# Changes to a nanobody against a pyridoxamine 5'-phosphate oxidase N-terminal domain-containing protein

Target, pyridoxamine 5'-phosphate oxidase N-terminal domain-containing protein: MVALSSEMKEIFASNKVVPMATASKDGVPNVAPMASIQIVGDDTVWIMDNYMVKTLENLKENPIVALYFYDQESKRCFQVKGATEIKTSGPDYEKFRDQVRTKGHKYPAKSLIVIKITDVFECTPGKEAGKKVL

Starting nanobody, numbered sequentially along its chain: DVQLQASGGGSVQAGGSLRLSCVASQNIANFPIMGWYRQVPGSQRERVALIDNGGQSDAGSVEGRFTISRDNAKNSIYLQMNNLKPEDSAVYYCRAQFGDKYWGQGTQVTVSS

Structure prediction before any mutation:
Amino acid sequence: MVALSSEMKEIFASNKVVPMATASKDGVPNVAPMASIQIVGDDTVWIMDNYMVKTLENLKENPIVALYFYDQESKRCFQVKGATEIKTSGPDYEKFRDQVRTKGHKYPAKSLIVIKITDVFECTPGKEAGKKVL
Amino acid sequence: DVQLQASGGGSVQAGGSLRLSCVASQNIANFPIMGWYRQVPGSQRERVALIDNGGQSDAGSVEGRFTISRDNAKNSIYLQMNNLKPEDSAVYYCRAQFGDKYWGQGTQVTVSS
């Protein structure tokens, strides 16, 4: 039961683009930048699939991600891990598609990636680095 | 450029209430997080309450006495401050964040015993 703290949400907000890691079923890693992304509630992240190719292939066979959030001012960072679901229809998809298209109506909005957060780790250098904090 | 205008401060006796307002120059839906912070002379700014662009709020730091809210139609966030105590006296700042952090000028709250 993961619930993001206020501080974690602030660290997230420091990132206009968030690196997202995925891997094939054989463990071959992939990292891509995510700009159409938001936190929903305390435990969920939404990403709009506009141009995913390799990332989407990985998610279909291995529905696990890692996200990296860094704040330059505080020097704090976190890694968020989660399990994914891909949605191509429904009220959540339509809501986020519409939000994304308000910012740029040319976006394909192929699918909504729903990430249920499972773990949060400290990434800040120091004695706490690598510790699970949620 | 993002401009934030905070208002609603003033002087009140302990136990009283105030409502702070912060109007943004841009659509507040563009900011993943907005919030209220406060500062007394000689101290760092202290986080008071946050609200995300989905409307989820986090304002538990003041014993449940303060509530943050947003009104997208008025491009504003608010801080309802109840049962005010002298230790709540500070300059209150609103902040918006999307990558960069944008601060309002602040509004003074003074609570007398």

All structures and binding effects described here were computed, not measured in a laboratory.

Candidate 1. K101R, in CDR3, greatly reduced predicted binding relative to the starting design, which served as the parent. The binder's Lys101 had formed salt bridges with the target's Asp71 and Glu73, whereas the arginine variant could not be placed reliably on the target. Both side chains are positive, so the bulkier, flat tip of arginine may have fitted this acidic site less well.

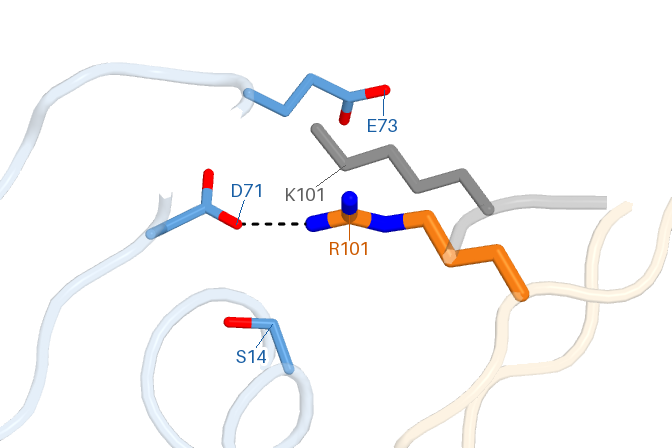
K101R near the target's Ser14, Asp71 and Glu73, with the old side chain in gray, the new one in orange and target residues in blue. These views use one predicted model apiece and draw its polar contacts as dashes; the discussion ignores those that don't recur across predictions.

Candidate 2. With R95L, also in CDR3, the design came out far behind the parent in the prediction. The binder's Arg95 had made a salt bridge with the target's Glu10, and without it no dependable binding mode emerged. Leucine offers neither charge nor hydrogen bonds to a carboxylate, which probably explains the loss.

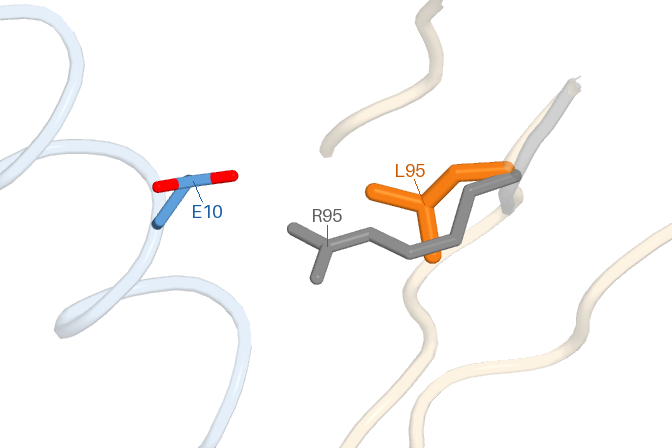
R95L laid onto the parent's pose, beside the target's Glu10.

Candidate 3. F98H left predicted binding essentially unchanged, and the parent was kept. In the binder's CDR3, His98 lay against the target's Lys16 just as Phe98 had. A flat ring can rest along the hydrocarbon stem of a lysine, and the smaller, more polar ring apparently served about as well.

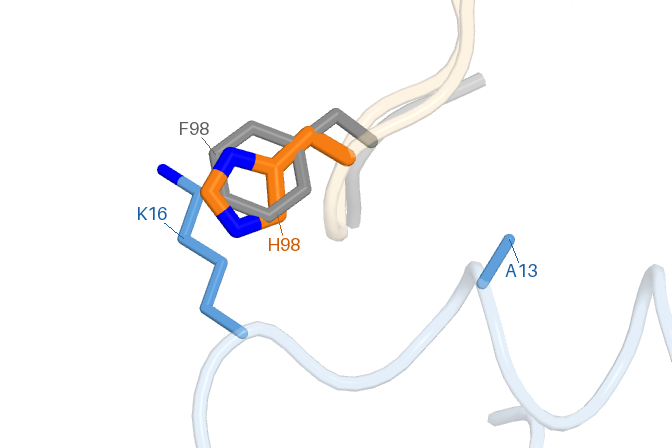
F98H with the target's Ala13 and Lys16.

Candidate 4. The modelled interface deteriorated sharply with Q97L. Gln97, in the binder's CDR3, had touched the target's Ala13 while hydrogen bonding to Ser14 and the backbone of Glu10. The leucine variant's position on the target was uncertain. Leucine is of similar size but has no amide, suggesting that filling the space was not enough without the hydrogen bonds.

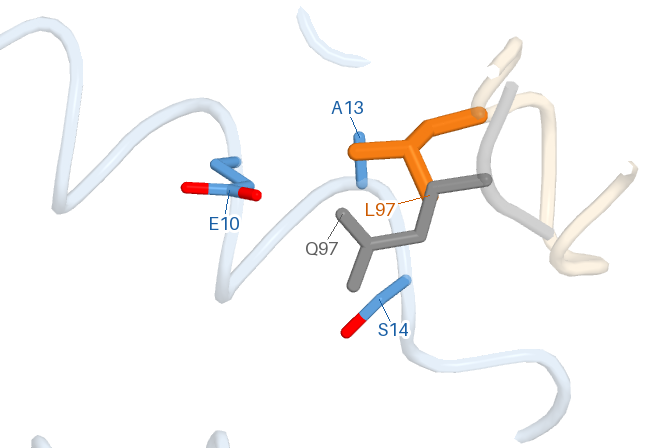
Q97L among the target's Glu10, Ala13 and Ser14.

Candidate 5. G99V put the design far behind the parent in the prediction. The backbone of the binder's Gly99, in CDR3, had hydrogen bonded to the backbone of the target's Ala13, and the valine variant found no convincing placement. Such a bond brings the main chains close together, possibly leaving no room for a branched side chain.

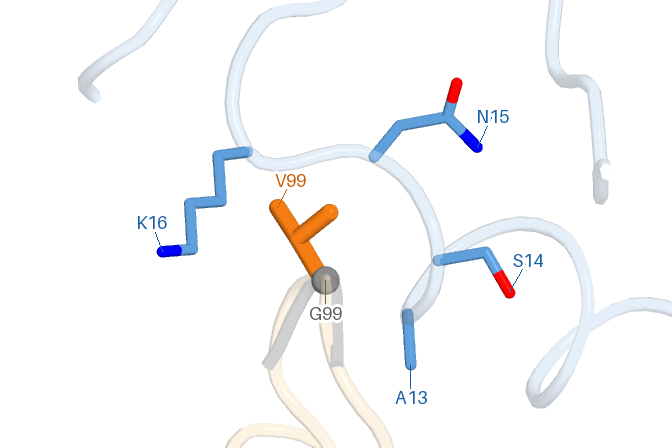
G99V overlaid on the parent's pose, near the target's Ala13, Ser14, Asn15 and Lys16.

Candidate 6. Predicted binding was also greatly reduced by G99Q. Where the binder's glycine had bonded to the target's Ala13 backbone, glutamine left the complex poorly defined. A flexible, polar side chain thus fared no better than valine in restoring the parent's fit, which suggests that the difficulty went beyond branching or hydrophobicity.

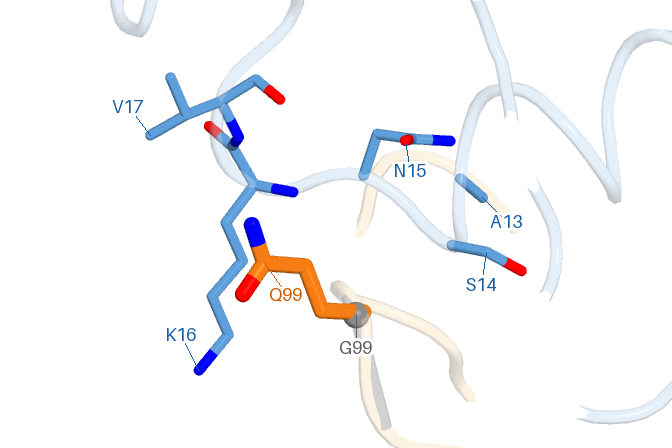
G99Q laid onto the parent's pose, alongside target residues Ala13 to Val17.

Candidate 7. R95H came out behind the parent in the prediction. The binder lost the arginine that had paired with the target's Glu10, and its docking became unreliable. Histidine can hydrogen bond, but it is shorter and mostly uncharged at neutral pH. Together with the leucine result, this pointed to a need for a long, positive side chain.

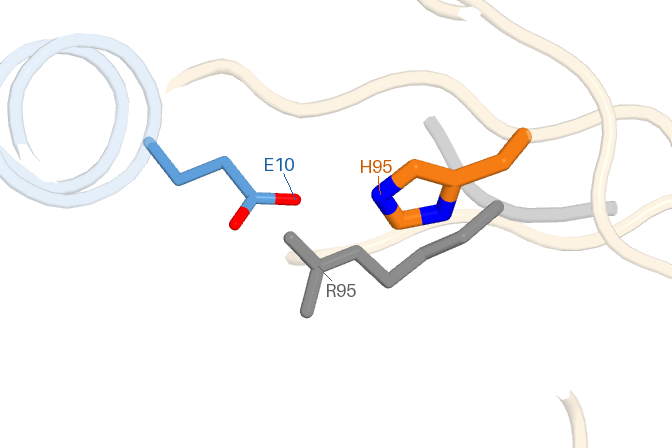
R95H facing the target's Glu10.

Candidate 8. D58Y, in CDR2, reduced predicted binding. The binder's Asp58 had hydrogen bonded to the target's Ser6, while Tyr58 made no lasting contact. Elsewhere, the binder's Gln56 left the target's Gly41, and its Gln97 lost the bond to Ser14. The binder's Pro32, Asp52 and Asn53 gained contacts with the target's Gln38, Gly41 backbone and Val40, respectively. The large ring may have shifted the nanobody into a less favorable position.

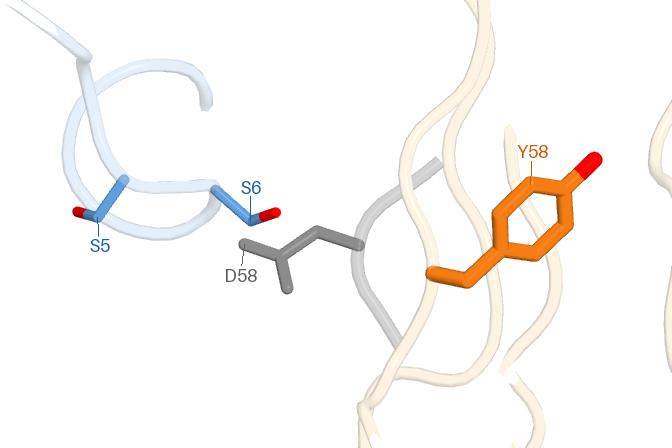
D58Y next to the target's Ser5 and Ser6.

Candidate 9. With Q56E, the design finished about level with the parent in the prediction and was not carried forward. Glu56, in the binder's CDR2, kept the glutamine's contact with the target's Gly41 but brought a negative charge close to the target's Asp42. Like charges repel, yet no clear penalty appeared, perhaps because water screened them.

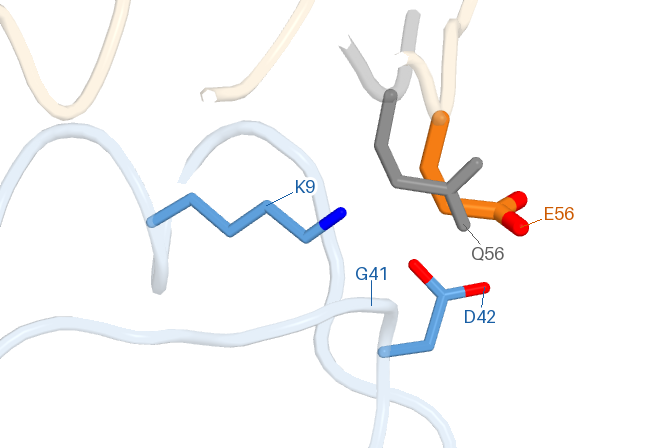
Q56E with the target's Lys9, Gly41 and Asp42.

Candidate 10. I33E, in CDR1, caused a large deterioration of the modelled interface. The binder's Ile33 had rested against the target's Lys9 and Ala13, and the glutamate variant had no trustworthy binding mode. Although a lysine was nearby, the original contact was probably useful for its nonpolar character. A carboxylate is costly to bury and might also be repelled by the target's Glu10.

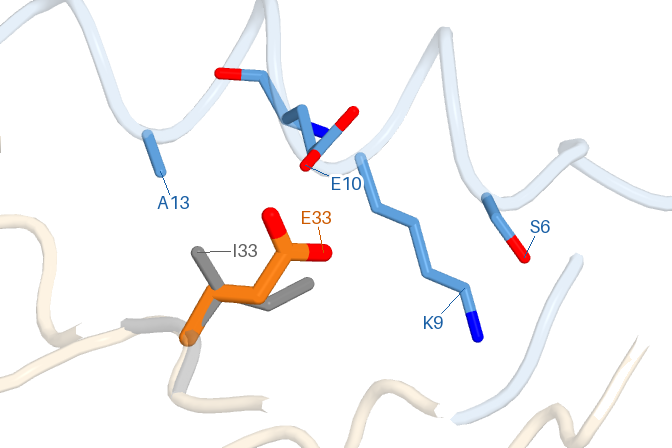
I33E superimposed on the parent's pose, with the target's Ser6, Lys9, Glu10 and Ala13.

Candidate 11. Predicted binding was reduced by F98Q. The binder's Phe98 had leaned on the target's Lys16, but with glutamine the arrangement of the complex was in doubt. Since histidine had been tolerated, polarity alone was an unlikely cause, and the loss of a flat, rigid ring seemed more plausible.

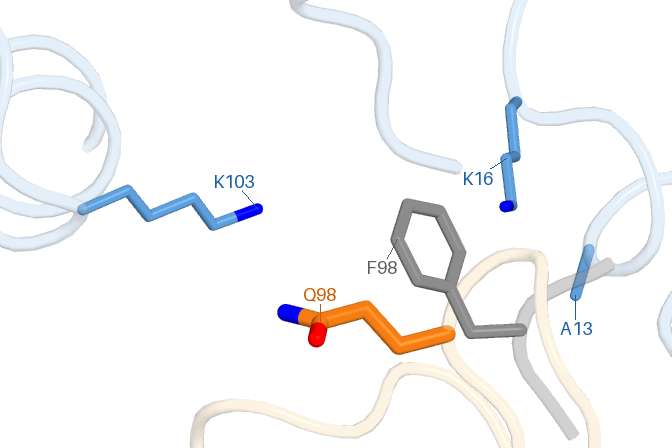
F98Q near the target's Ala13, Lys16 and Lys103.

Candidate 12. G99S fell far behind the parent in the prediction. Even this small side chain left the nanobody without a well-defined position, where its Gly99 had bonded to the target's Ala13 backbone. Given the similar results with valine and glutamine, the loop probably needed either the close approach or the backbone angles that glycine allows.

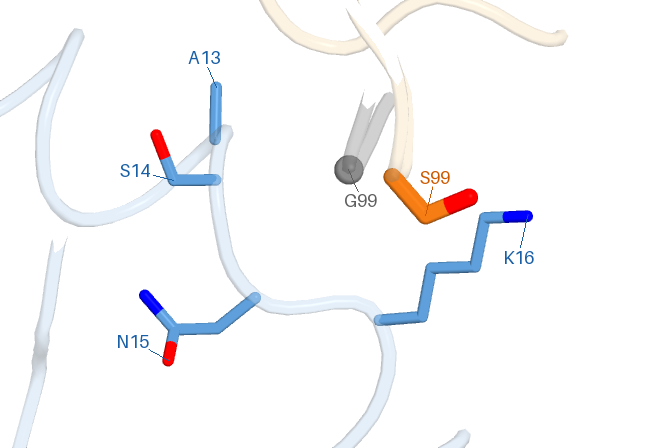
G99S placed on the parent's pose, beside the target's Ala13, Ser14, Asn15 and Lys16.

Candidate 13. P32R, in CDR1, greatly improved predicted binding, and this design became the parent. The binder's Pro32 had only grazed the target's Phe12 and Ala13. Arg32 lay against both and hydrogen bonded to the backbone of the target's Asn15, Lys16, Ala35 and Ile37. Arginine pairs a long hydrocarbon stem with a tip rich in hydrogen bond donors, so it probably suited both the nonpolar surface and the backbone carbonyls beyond it.

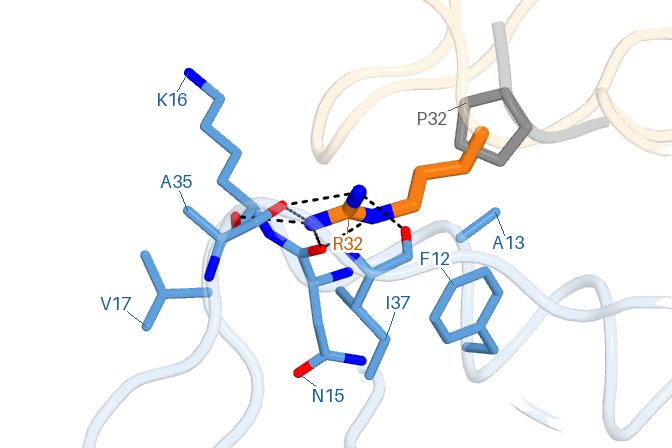
P32R among the target's Phe12, Ala13, Asn15, Lys16, Val17, Ala35 and Ile37.

Candidate 14. R32V came out behind the new parent in the prediction. The binder's Val32 still met the target's Phe12 and Ala13 and also touched Ile39, but the arginine's hydrogen bonds were gone. New contacts from the binder's Ile33, Asp52 and Asn53, to the target's Glu10, Gly41 backbone and Gln38 respectively, did not compensate. Nonpolar contact evidently supplied only part of what arginine offered, and Arg32 was retained.

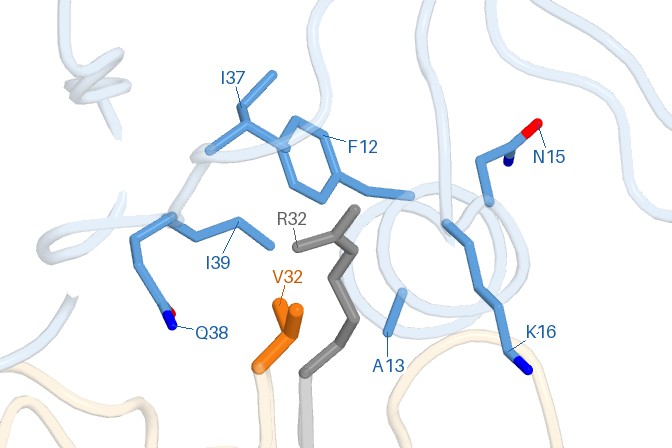
R32V with target residues including Phe12, Ala13, Asn15, Lys16, Ile37 and Ile39.

Candidate 15. The modelled interface improved with G54L, in CDR2, which joined P32R in the parent. The binder's Gly54 had made only glancing contact with the target's Gln38, whereas Leu54 nestled against Gln38 and Gln99. The binder's Asp52 also gained a hydrogen bond to Gln38, and its Gln56 exchanged simple contact with the target's Gly41 for hydrogen bonds to the backbone of Ile39 and Gly41. Leucine probably filled empty space along the glutamine side chains, and the rearranged neighbors may have shared in the gain.

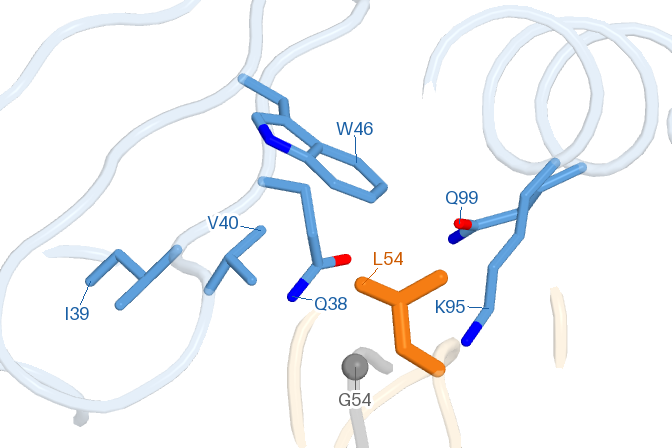
G54L near the target's Gln38, Ile39, Val40, Trp46, Lys95 and Gln99.

Candidate 16. F98I reduced predicted binding relative to the updated parent. The binder's Ile98 still touched the target's Lys16, but the neighboring Gln97 lost its bond to the target's Glu10 backbone. The binder's Asn27 gained a bond to the target's Thr102 backbone, and its Asn53 met the target's Gln99, without offsetting the change. The branched side chain may have disturbed CDR3, in keeping with a preference for a flat ring over mere hydrophobicity.

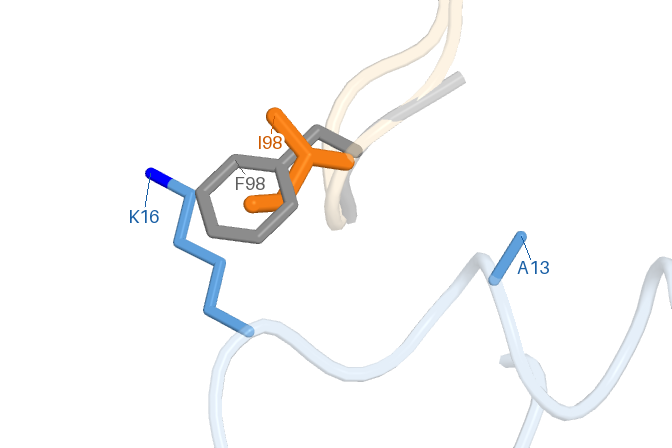
F98I beside the target's Ala13 and Lys16.

Candidate 17. R32V, now made in the parent carrying Leu54, again came out behind in the prediction. Valine preserved the contacts with the target's Phe12 and Ala13 but could not replace the bonds to the backbone of Asn15, Lys16, Ala35 and Ile37. A new hydrogen bond from the binder's Asn53 to the target's Gln38 was not enough. Arginine's polar tip therefore appeared to matter in both backgrounds.

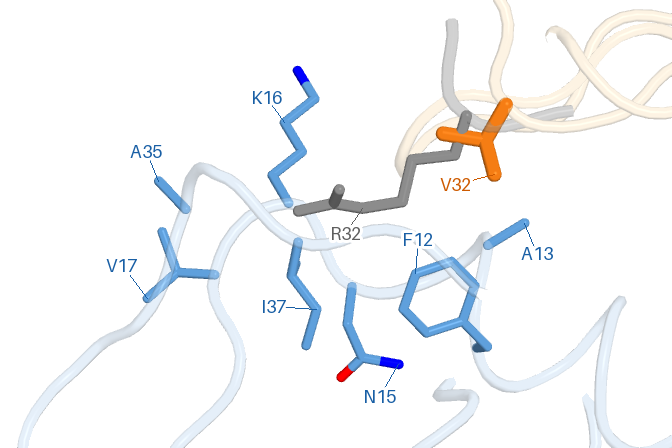
R32V with the target's Phe12, Ala13, Asn15, Lys16, Val17, Ala35 and Ile37.

Candidate 18. With I33P, the modelled interface deteriorated severely. The binder's Ile33 had sat against the target's Ala13, and the proline variant could not be docked with any certainty. Proline is nonpolar, but it is shorter, restricts the backbone and lacks an amide hydrogen. Taken with the glutamate result, this suggested that both the shape and the nonpolar surface of isoleucine mattered.

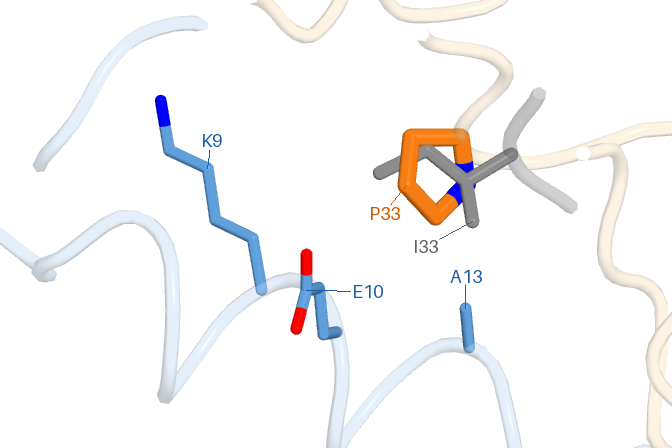
I33P near the target's Lys9, Glu10 and Ala13.

The best design overall was candidate 15, carrying P32R+G54L. It came out far ahead of the starting nanobody in the prediction, and its interface was modelled with confidence.

Final sequence: DVQLQASGGGSVQAGGSLRLSCVASQNIANFRIMGWYRQVPGSQRERVALIDNLGQSDAGSVEGRFTISRDNAKNSIYLQMNNLKPEDSAVYYCRAQFGDKYWGQGTQVTVSS

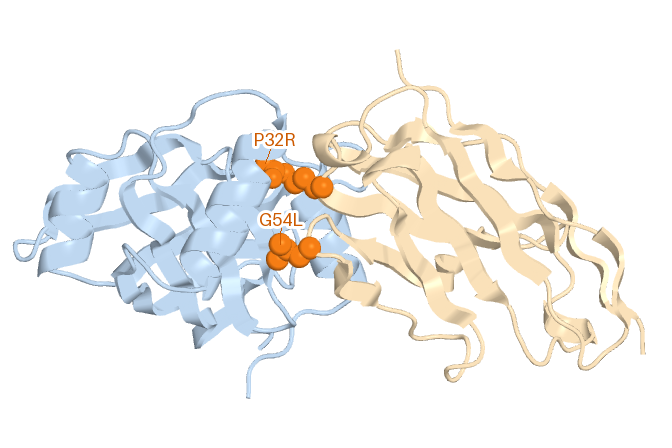
The whole final complex, with the target in pale blue, the binder in pale orange and the changed side chains, Arg32 and Leu54, as orange spheres.

Against this target, the predictions favored a binder that gripped the helix bearing Ser6, Glu10, Ala13 and Ser14. The target's Glu10 was held by the binder's Arg95 and by framework residues Tyr37, Arg47 and Leu50, though those framework positions were never varied. The binder did best with a long, positive side chain at 95, the glutamine amide at 97, nonpolar isoleucine at 33, aspartate at 58 and glycine at 99. Beside the helix, the target's Lys16 suited a flat ring at binder position 98, and its Asp71 and Glu73 suited lysine at 101.

The predicted gains came at positions that had scarcely reached the target. Binder position 32 favored arginine, which spanned a nonpolar patch to reach the target's backbone, and position 54 favored leucine against the target's Gln38 and Gln99. The predictions argued against adding a side chain at 99, removing the charge at 95 or the hydrogen bonding groups at 32 and 97, placing an acid or proline at 33, and dropping the ring at 98. They also disfavored tyrosine at 58 and even the seemingly conservative arginine at 101.